# Swapping side chains on a minibinder for a folate-binding domain protein

The target is an aminomethyltransferase folate-binding domain-containing protein from Gammaproteobacteria, possibly just one domain of it. Its site is a largely polar surface made of strands, loops and the start of a helix.

Target sequence: MFSVSTQPNYRHSGIEPKREPSSLVFSDATTSNRIGFRGTKAAAFLQQHNISLPDMTNHAIQMSNGLLVLRLSHTEFWLVDHSNLNTTTLSDLEKASDDTSNVTRLYCQHGVAMFVLSGTACPQMFAKVCAVDLQLDAFGRGSIAQTSVARVSSIVVRVPTADEQETCFYIFSDISSAGYLWHALDDAAAEF

Starting minibinder, 64 residues: SKEQIEKYEKDLLKSMDYMAEYLDNYSKKEIERILAIARKYAEELGAEEIYEEIVQDFIERVAR

Predicted structure:
């Protein structure tokens, strides 16, 4: 597993990229707890288990317990628990899905890398590597883009954080591309 | 409910243990965001004392 979780804080002496305070920070959250569900009954199944769902495809909502619910299509949902406050709930959903027809689990934790990007420079960095306009006025809170980032097929989520002044994105990609993607993001981020 | 509070306590303990073990994988903003979410959810459940005890222990562990 390629790990890119550390910022260069262990080499922080003499480096203060201080033009834009907290302008861009990113970390490797690939081990974050998550599970996906897909199928014609996936929405009903999740609602029966008290999971709030986005109204539209390619949108995300964050539940008050911190669970981030992505709707990637009419029938595909990812439950992302970066806070790890919902381990019991996700385990219960996994077990319950065994008894539910037309619902298939997706292992979006095992083969998919996840990066967390924070900071006001995120949109400018994305402009260097992504054709989708991810400026904050074009890409609203909770929006999802399924697109290429640095030539890697990716899912980009603008996280609907409780602090509306905060800028936070998650990027998901195939795990085999994670090292390349990290390097490309790091290169794109160098001037911020 | 009592059941929700017990579930919250169990999962919060796991969350803080995981974050303490893998602290280098988290930015300061991520830690702050996670703790804020945990506090708000504790307030909804009436579990603020559980939050304070578990999070204080986490803070003391990572300050070393």
């Amino acid at each position: 597993m390629f790990s890119v979780s550390t910022q260069p804080n262990y080499r922080h002496s003499g480096i203060e990229p201080k033009r834009e305070p907290s302008s861009l920070v990113f970390s490797d959250a690939t081990t974050s707890n998550r599970i996906g569900f897909r199928g014609t009954k996936a929405a009903a199944f999740l609602q029966q288990h008290n999971i709030s769902l986005p109204d539209m495809t390619n949108h995300a909502i964050q539940m008050s317990n911190g669970l981030l619910v992505l709707r990637l299509s009419h029938t595909e949902f990812w439950l992302v628990d970066h806070s790890n406050l919902n381990t019991t709930t996700l385990s219960d959903l996994e077990k319950a899905s065994d008894d539910t027809s037309n619902v298939t689990r997706l292992y979006c934790q095992h083969g998919v890398a996840m990066f967390v990007l924070s900071g006001t420079a995120c949109p400018q960095m994305f402009a260097k590597v992504c054709a989708v306009d991810l400026q904050l006025d074009a890409f609203g809170r909770g929006s999802i883009a399924q697109t290429s980032v640095a030539r890697v097929s990716s899912i980009v989520v603008r996280v609907p954080t409780a602090d509306e002044q905060e800028t936070c994105f998650y990027i998901f990609s195939d795990i085999s591309s994670a090292g390349y993607l990290w390097h490309a993001l790091d290169d794109a981020a160098a001037e911020f | 409910s009592k059941e929700q509070i017990e579930k919250y306590e169990k999962d919060l303990l796991k969350s803080m243990d995981y974050m303490a073990e893998y602290l280098d994988n988290y930015s300061k903003k991520e830690i702050e965001r996670i703790l804020a979410i945990a506090r708000k959810y504790a307030e909804e459940l009436g579990a603020e004392e559980i939050y304070e005890e578990i999070v204080q222990d986490f803070i003391e562990r990572v300050a070393r």

The binder's first helix lies along target Ser83 to Thr88. Its second reaches from the strands bearing target Ser27, Val116 and Ser118 to the loop at target Ser64 and Asn65. Both helices touch target Leu85.

All structures and binding effects here come from computation, not measurement. Each mutant is compared with the parent, the best design so far. Swaps are always in the binder, and target residues are labelled as such.

## Ser15→Gly

Ser15, in the first helix, hydrogen-bonds to the backbone of target Ser83 and rests against target Asn84. What happens with glycine here?

Prediction: The swap is very harmful. Gly15 hardly reaches target Asn84, the hydrogen bond disappears and the binder shifts. Glycine probably both removes an anchor and loosens the helix.

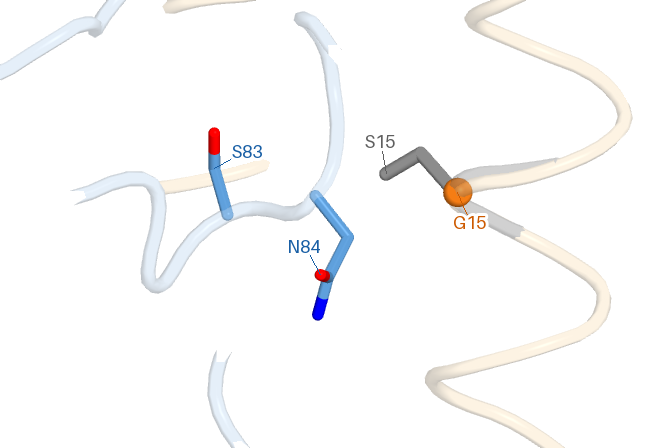
Ser15→Gly near target Ser83 and Asn84, with the old binder overlaid on the new pose, the old side chain gray, the new residue orange and target residues blue. The close-ups each come from a single predicted structure, whose polar contacts are dashed; the description keeps to bonds found in a majority of the models.

## Lys7→Asn + Tyr41→Gln

Lys7, in the first helix, touches target Thr88 and forms a salt bridge with target Asp92. Tyr41, in the second, leans on target Asn65. How do two amides compare?

Prediction: The pair is harmless but brings no gain, so the parent stays. Asn7 keeps target Thr88 without the salt bridge, and Gln41 only grazes target Asn65. Fresh contacts with target Asn84 and Leu85 in a shifted pose may compensate.

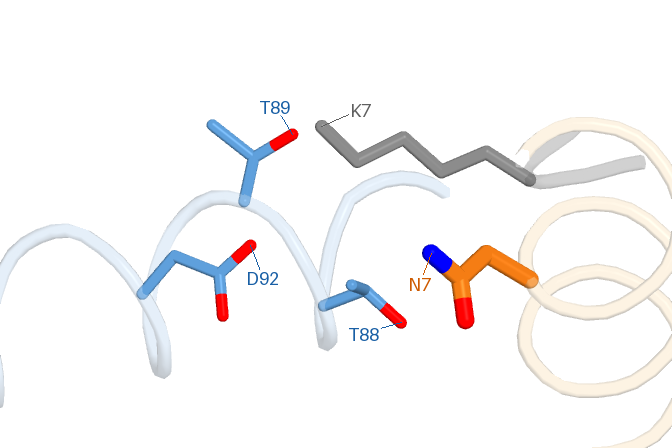
Lys7→Asn with target Thr88, Thr89 and Asp92.

## Tyr41→Arg + Ile59→Lys

Tyr41 meets target Asn65, while Ile59, in the third helix, has no lasting target contact. What do two positive charges do?

Prediction: Together they are neutral, and neither is kept. Arg41 hydrogen-bonds to target Asn86 and the backbones of target Asn65 and Leu85, while Lys59 stays off the interface. The binder moves and its Glu30 loses target Ser27 and Val116, perhaps cancelling the gain.

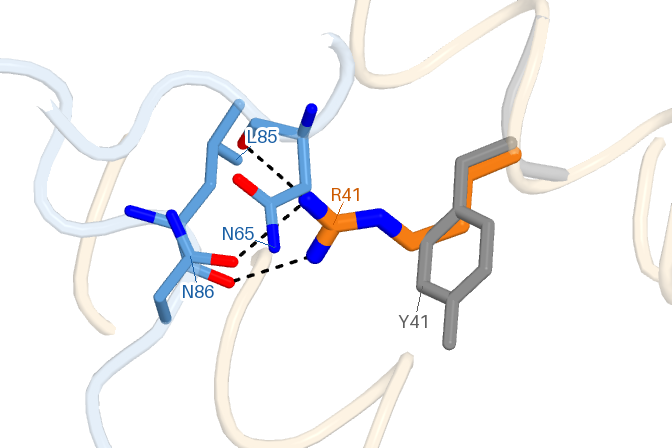
Tyr41→Arg with target Asn65, Leu85 and Asn86, the old binder overlaid on the new pose.

## Arg33→Asn + Ile37→Val

In the second helix, Arg33 hydrogen-bonds to target Ser118, pairs with the charge of target Glu166 and touches target Cys168. Ile37 sits against target Gly66 and Leu85. How do shorter side chains fare?

Prediction: This mutant is predicted to be harmful. Asn33 manages only a hydrogen bond to target Glu166, and Val37 merely skims the surface. Lost reach is the likely cause, though the two swaps cannot be separated here.

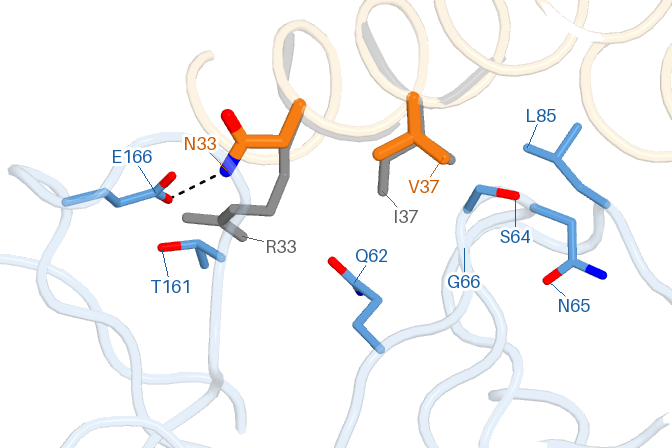
Arg33→Asn + Ile37→Val with target residues including Gly66, Leu85 and Glu166.

## Tyr41→Gln

What if glutamine replaces Tyr41 beside target Asn65 with no accompanying swap?

Prediction: It is harmless, and the parent is unchanged. Gln41 makes faint contact with target Asn65, and the pose shifts so that binder Ser15 touches target Leu85 in place of binder Leu12. The aromatic ring seems dispensable.

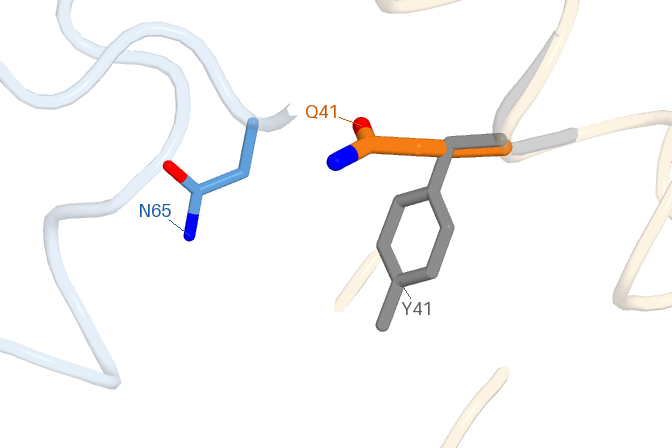
Tyr41→Gln beside target Asn65, the old binder overlaid on the new pose.

## Asp11→Asn

Asp11, in the first helix, nestles against target Leu85, Thr87 and Thr88, hydrogen-bonding to the side chain and backbone of the last. Does its charge matter?

Prediction: Removing the charge is harmless, though not enough to replace the parent. Asn11 preserves the bonds to target Thr88 and also bonds to the backbone of target Leu85. Hydrogen bonding appears to count for more than charge.

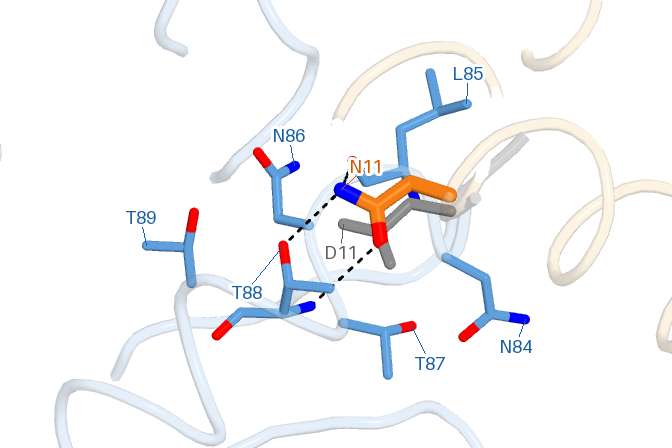
Asp11→Asn along target Asn84 to Thr89.

## Glu44→Leu

Glu44, in the second helix, hydrogen-bonds to target Ser64. What does a nonpolar leucine change?

Prediction: The effect is neutral, and the parent stands. Leu44 cannot form that bond and only brushes target Ser64, suggesting the bond contributes little.

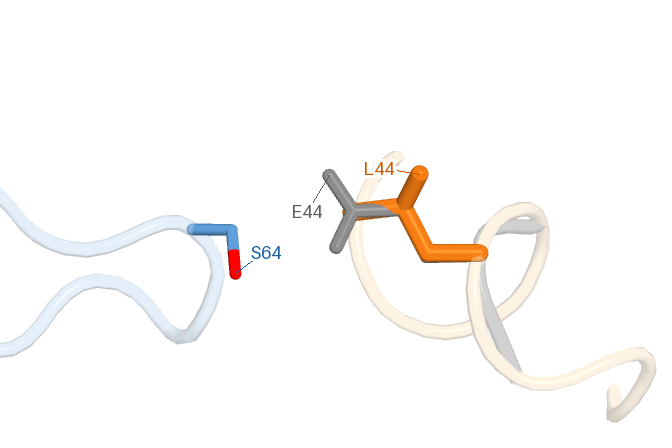
Glu44→Leu beside target Ser64, the old binder overlaid on the new pose.

## Glu9→Arg

Glu9 sits in the first helix without a persistent target contact. What does reversing its charge do?

Prediction: The swap is predicted to be helpful, and this mutant becomes the parent. Arg9 has no regular partner on the target either, so contacts do not explain the gain. A change in the binder's charge balance is one possibility.

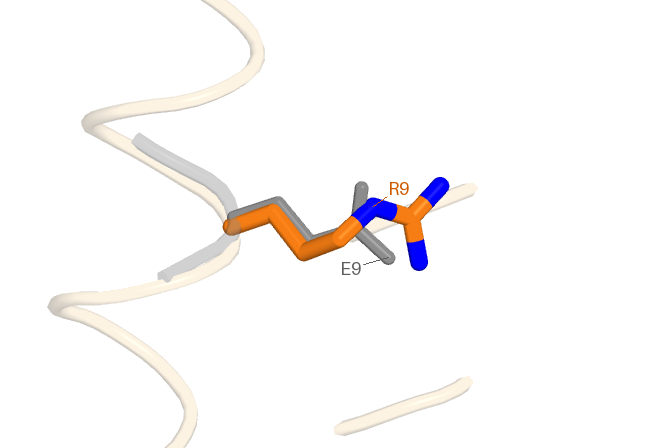
Glu9→Arg, with no target residue near enough to draw.

## Asp24→Glu + Ser27→Thr

Asp24, late in the first helix, is off the interface. Binder Ser27, in the following loop, grazes target Val25. Do two conservative swaps register?

Prediction: They are harmless and are not carried forward. Glu24 finds no stable partner, and Thr27 only skims target Val25, Phe26 and Ser27, probably too lightly to matter.

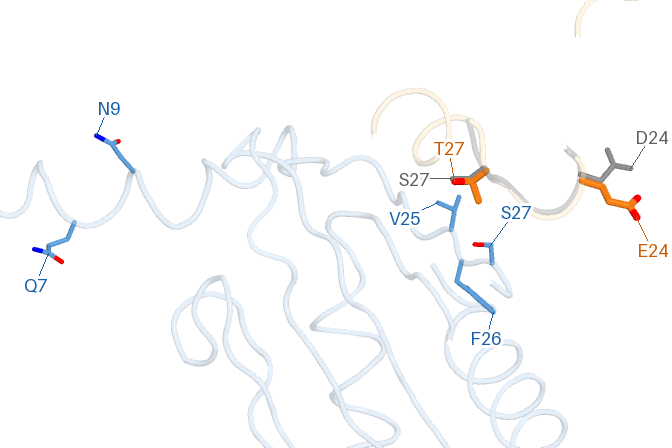
Asp24→Glu + Ser27→Thr with target residues including Val25, Phe26 and Ser27.

## Glu30→Gln

In the current parent, Glu30 of the second helix hydrogen-bonds to target Ser27 and His82 and lies against target Val116. How does its uncharged counterpart compare?

Prediction: Glutamine is harmful. It keeps the bond to target Ser27 but touches target His82 without bonding, and binder Arg33 loses target Ser118 and Cys168. A carboxylate, accepting hydrogen bonds at both oxygens, likely suits this spot better.

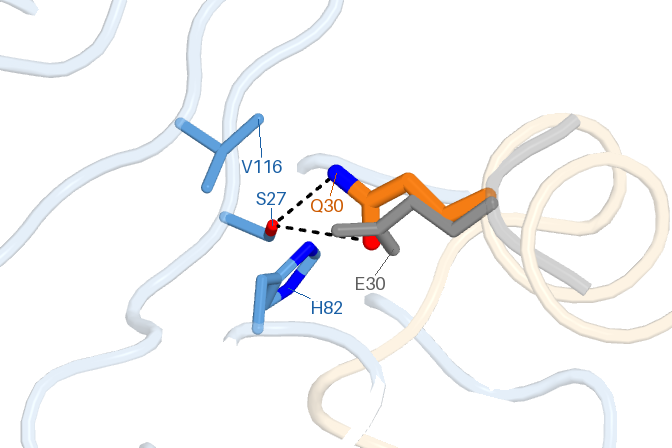
Glu30→Gln with target Ser27, His82 and Val116.

## Tyr18→Lys + Lys29→Tyr

Tyr18, in the first helix, now only brushes target Asn84. Lys29, in the second, lightly meets target Ser118 and Glu166. What if they trade side chains?

Prediction: The exchange is helpful, and both swaps join Arg9 in the parent. Lys18 hydrogen-bonds to the backbone of target Thr31 and lies along target Thr31 and Asn84, while Tyr29 settles on the nonpolar target Val25. Binder Lys7 loses its salt bridge. Firmer contact at either position, or both, could explain the gain.

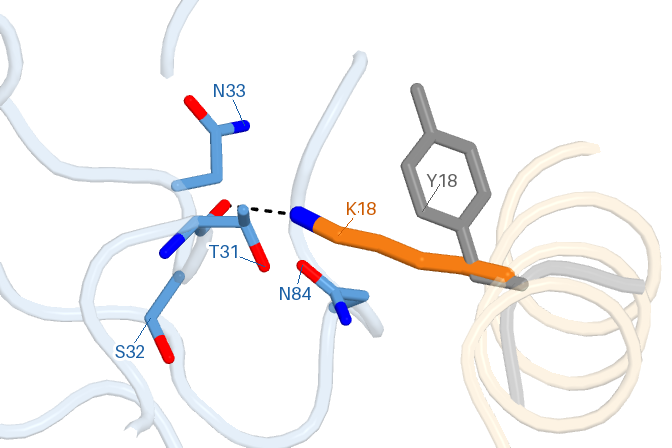
Tyr18→Lys with target Thr31, Ser32, Asn33 and Asn84.

## Tyr41→Arg

Tyr41 still rests on target Asn65. How does arginine fare alone in this parent?

Prediction: Here it is harmful. Arg41 again bonds to target Asn65, Leu85 and Asn86, but the pose shifts, binder Leu12 leaves target Leu85, and binder Arg33 loses target Ser118 and Cys168. The new bonds may not repay that displacement. The earlier neutral result involves a different parent and a second swap.

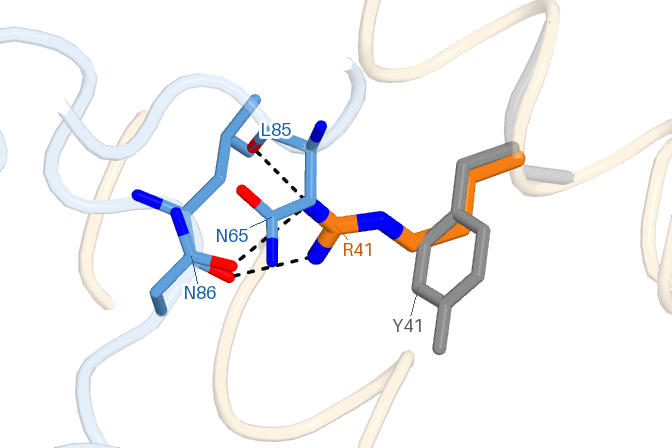
Tyr41→Arg near target Asn65, Leu85 and Asn86, the old binder overlaid on the new pose.

## Glu44→Trp

What happens when tryptophan replaces Glu44, the hydrogen-bond partner of target Ser64?

Prediction: This swap is predicted to be very harmful. Trp44 finds no lasting contact, the binder moves, and its Tyr29 comes off target Val25. Since leucine is tolerated here, bulk is a likelier cause than the missing bond.

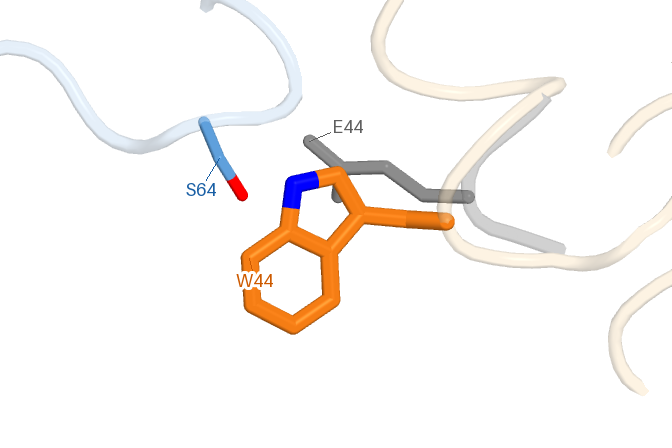
Glu44→Trp with target Ser64.

## Lys14→Val

Lys14, in the first helix, lies against target Thr87. What difference does a short, branched valine make?

Prediction: Very little, as the swap is harmless and the parent stays. Val14 scarcely reaches target Thr87, but binder Asp11 gains contact with target Asn86 and binder Ile37 with target Leu85, which may balance the loss.

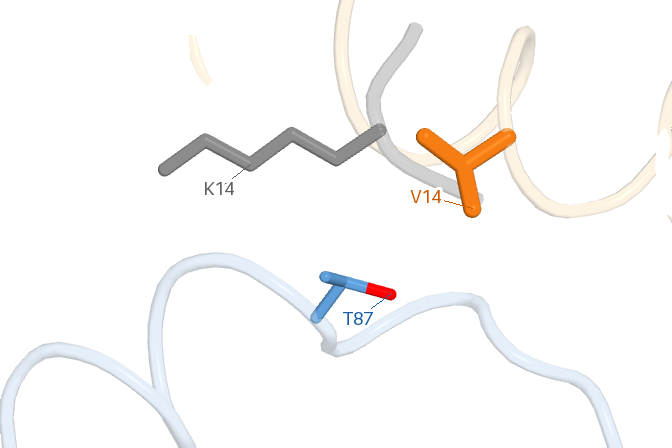
Lys14→Val beside target Thr87.

## Glu30→Ile

Glu30 bonds to target Ser27 and His82 but also touches the hydrophobic target Val116. How does isoleucine suit this mixed setting?

Prediction: It is very harmful. Ile30 makes only glancing contact with those residues, binder Tyr29 loses target Val25, and binder Arg33 loses target Ser118. Taken with glutamine, this suggests that the cost grows as the hydrogen bonds at position 30 go.

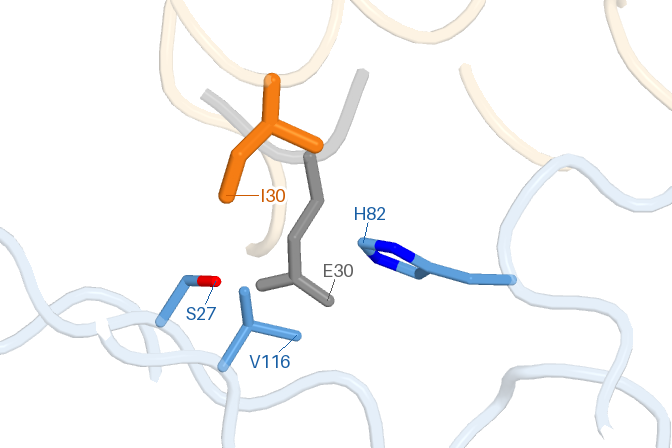
Glu30→Ile with target Ser27, His82 and Val116.

## Tyr29→Lys + Arg33→Lys

Tyr29 covers target Val25, and Arg33 engages target Ser118, Glu166 and Cys168. What do lysines at both positions do?

Prediction: The pair is harmful. Both lysines converge on target Glu166, with Lys33 keeping the salt bridge, but the contacts with target Val25, Ser118 and Cys168 vanish. Positive charge alone seems insufficient, although either swap could be responsible.

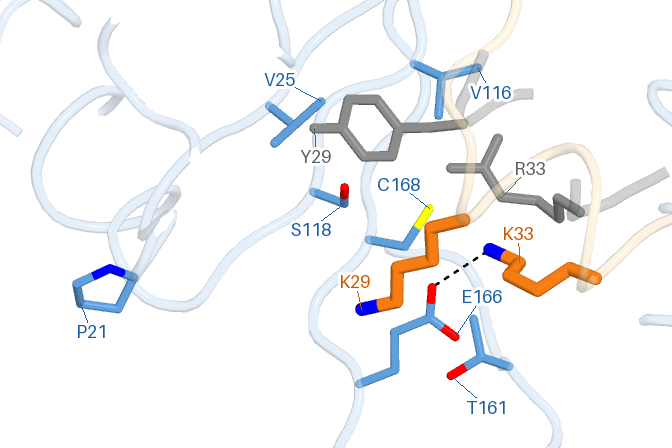
Tyr29→Lys + Arg33→Lys with target residues including Val25, Ser118, Glu166 and Cys168.

## Tyr41→Leu

How does leucine compare with the ring of Tyr41 against target Asn65?

Prediction: Leucine is harmless, and the parent keeps tyrosine. Leu41 maintains that contact, apparently being long enough for the job. In the shifted pose, binder Ile37 gains target Asn65 and Leu85, while binder Glu44 releases target Ser64.

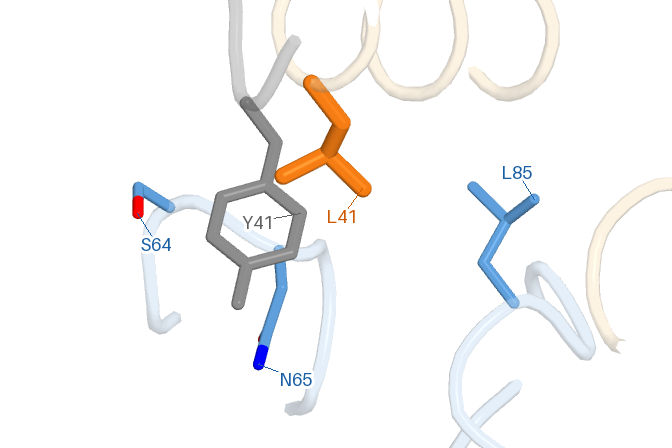
Tyr41→Leu with target Ser64, Asn65 and Leu85, the old binder overlaid on the new pose.

## Tyr41→Thr

What happens when threonine takes the place of Tyr41 next to target Asn65?

Prediction: The mutant is very harmful. Thr41 has no sustained target contact and the pose shifts, separating binder Leu12, Tyr29 and Glu30 from target Leu85, Val25 and Ser27, respectively. Threonine is probably too short, and its branching near the backbone may also strain the helix.

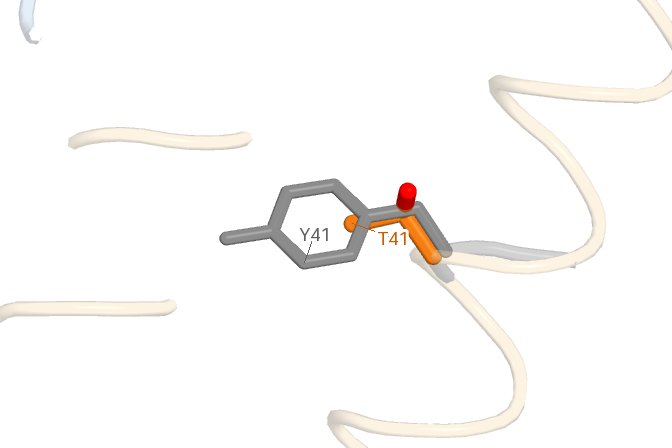
Tyr41→Thr, the old binder overlaid on the new pose, with no target residue near enough to draw.

## Glu9→Arg + Tyr18→Lys + Lys29→Tyr

The best design carries these three swaps. It is predicted to be far better than the start, and its interface is modelled with confidence.

Final sequence: SKEQIEKYRKDLLKSMDKMAEYLDNYSKYEIERILAIARKYAEELGAEEIYEEIVQDFIERVAR

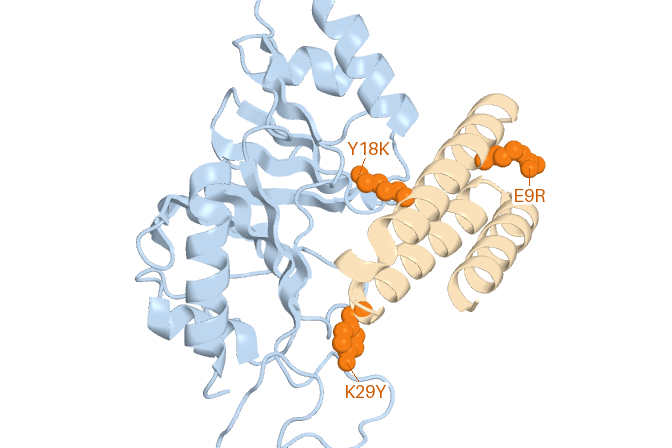
The whole final complex, with the target pale blue, the binder pale orange and side chains that differ from the start as orange spheres.

## What this target wants

The predictions favor a second helix with glutamate at position 30, bonding to target Ser27 and His82. They also favor arginine at 33, spanning target Ser118, Glu166 and Cys168, though it is only ever swapped alongside another residue. On the first helix, they support serine at 15 against target Ser83 and Asn84, and either aspartate or asparagine at 11 to bond with target Thr88.

Binder Lys18 and Tyr29 are favored as a pair, reaching target Thr31 and Val25, and binder Arg9 helps without a lasting contact. Binder Leu12 and Ala38 supply nonpolar cover for target Leu85, but their importance is untested.

Binder positions 7 and 14 appear forgiving, 41 accepts tyrosine, leucine or glutamine, and 44 accepts glutamate or leucine. The predictions argue against glycine at 15, glutamine or especially isoleucine at 30, shortening 33 and 37 together, threonine at 41 and tryptophan at 44. Arginine at 41 is at best neutral: extra hydrogen bonds need not improve predicted binding when other contacts slip.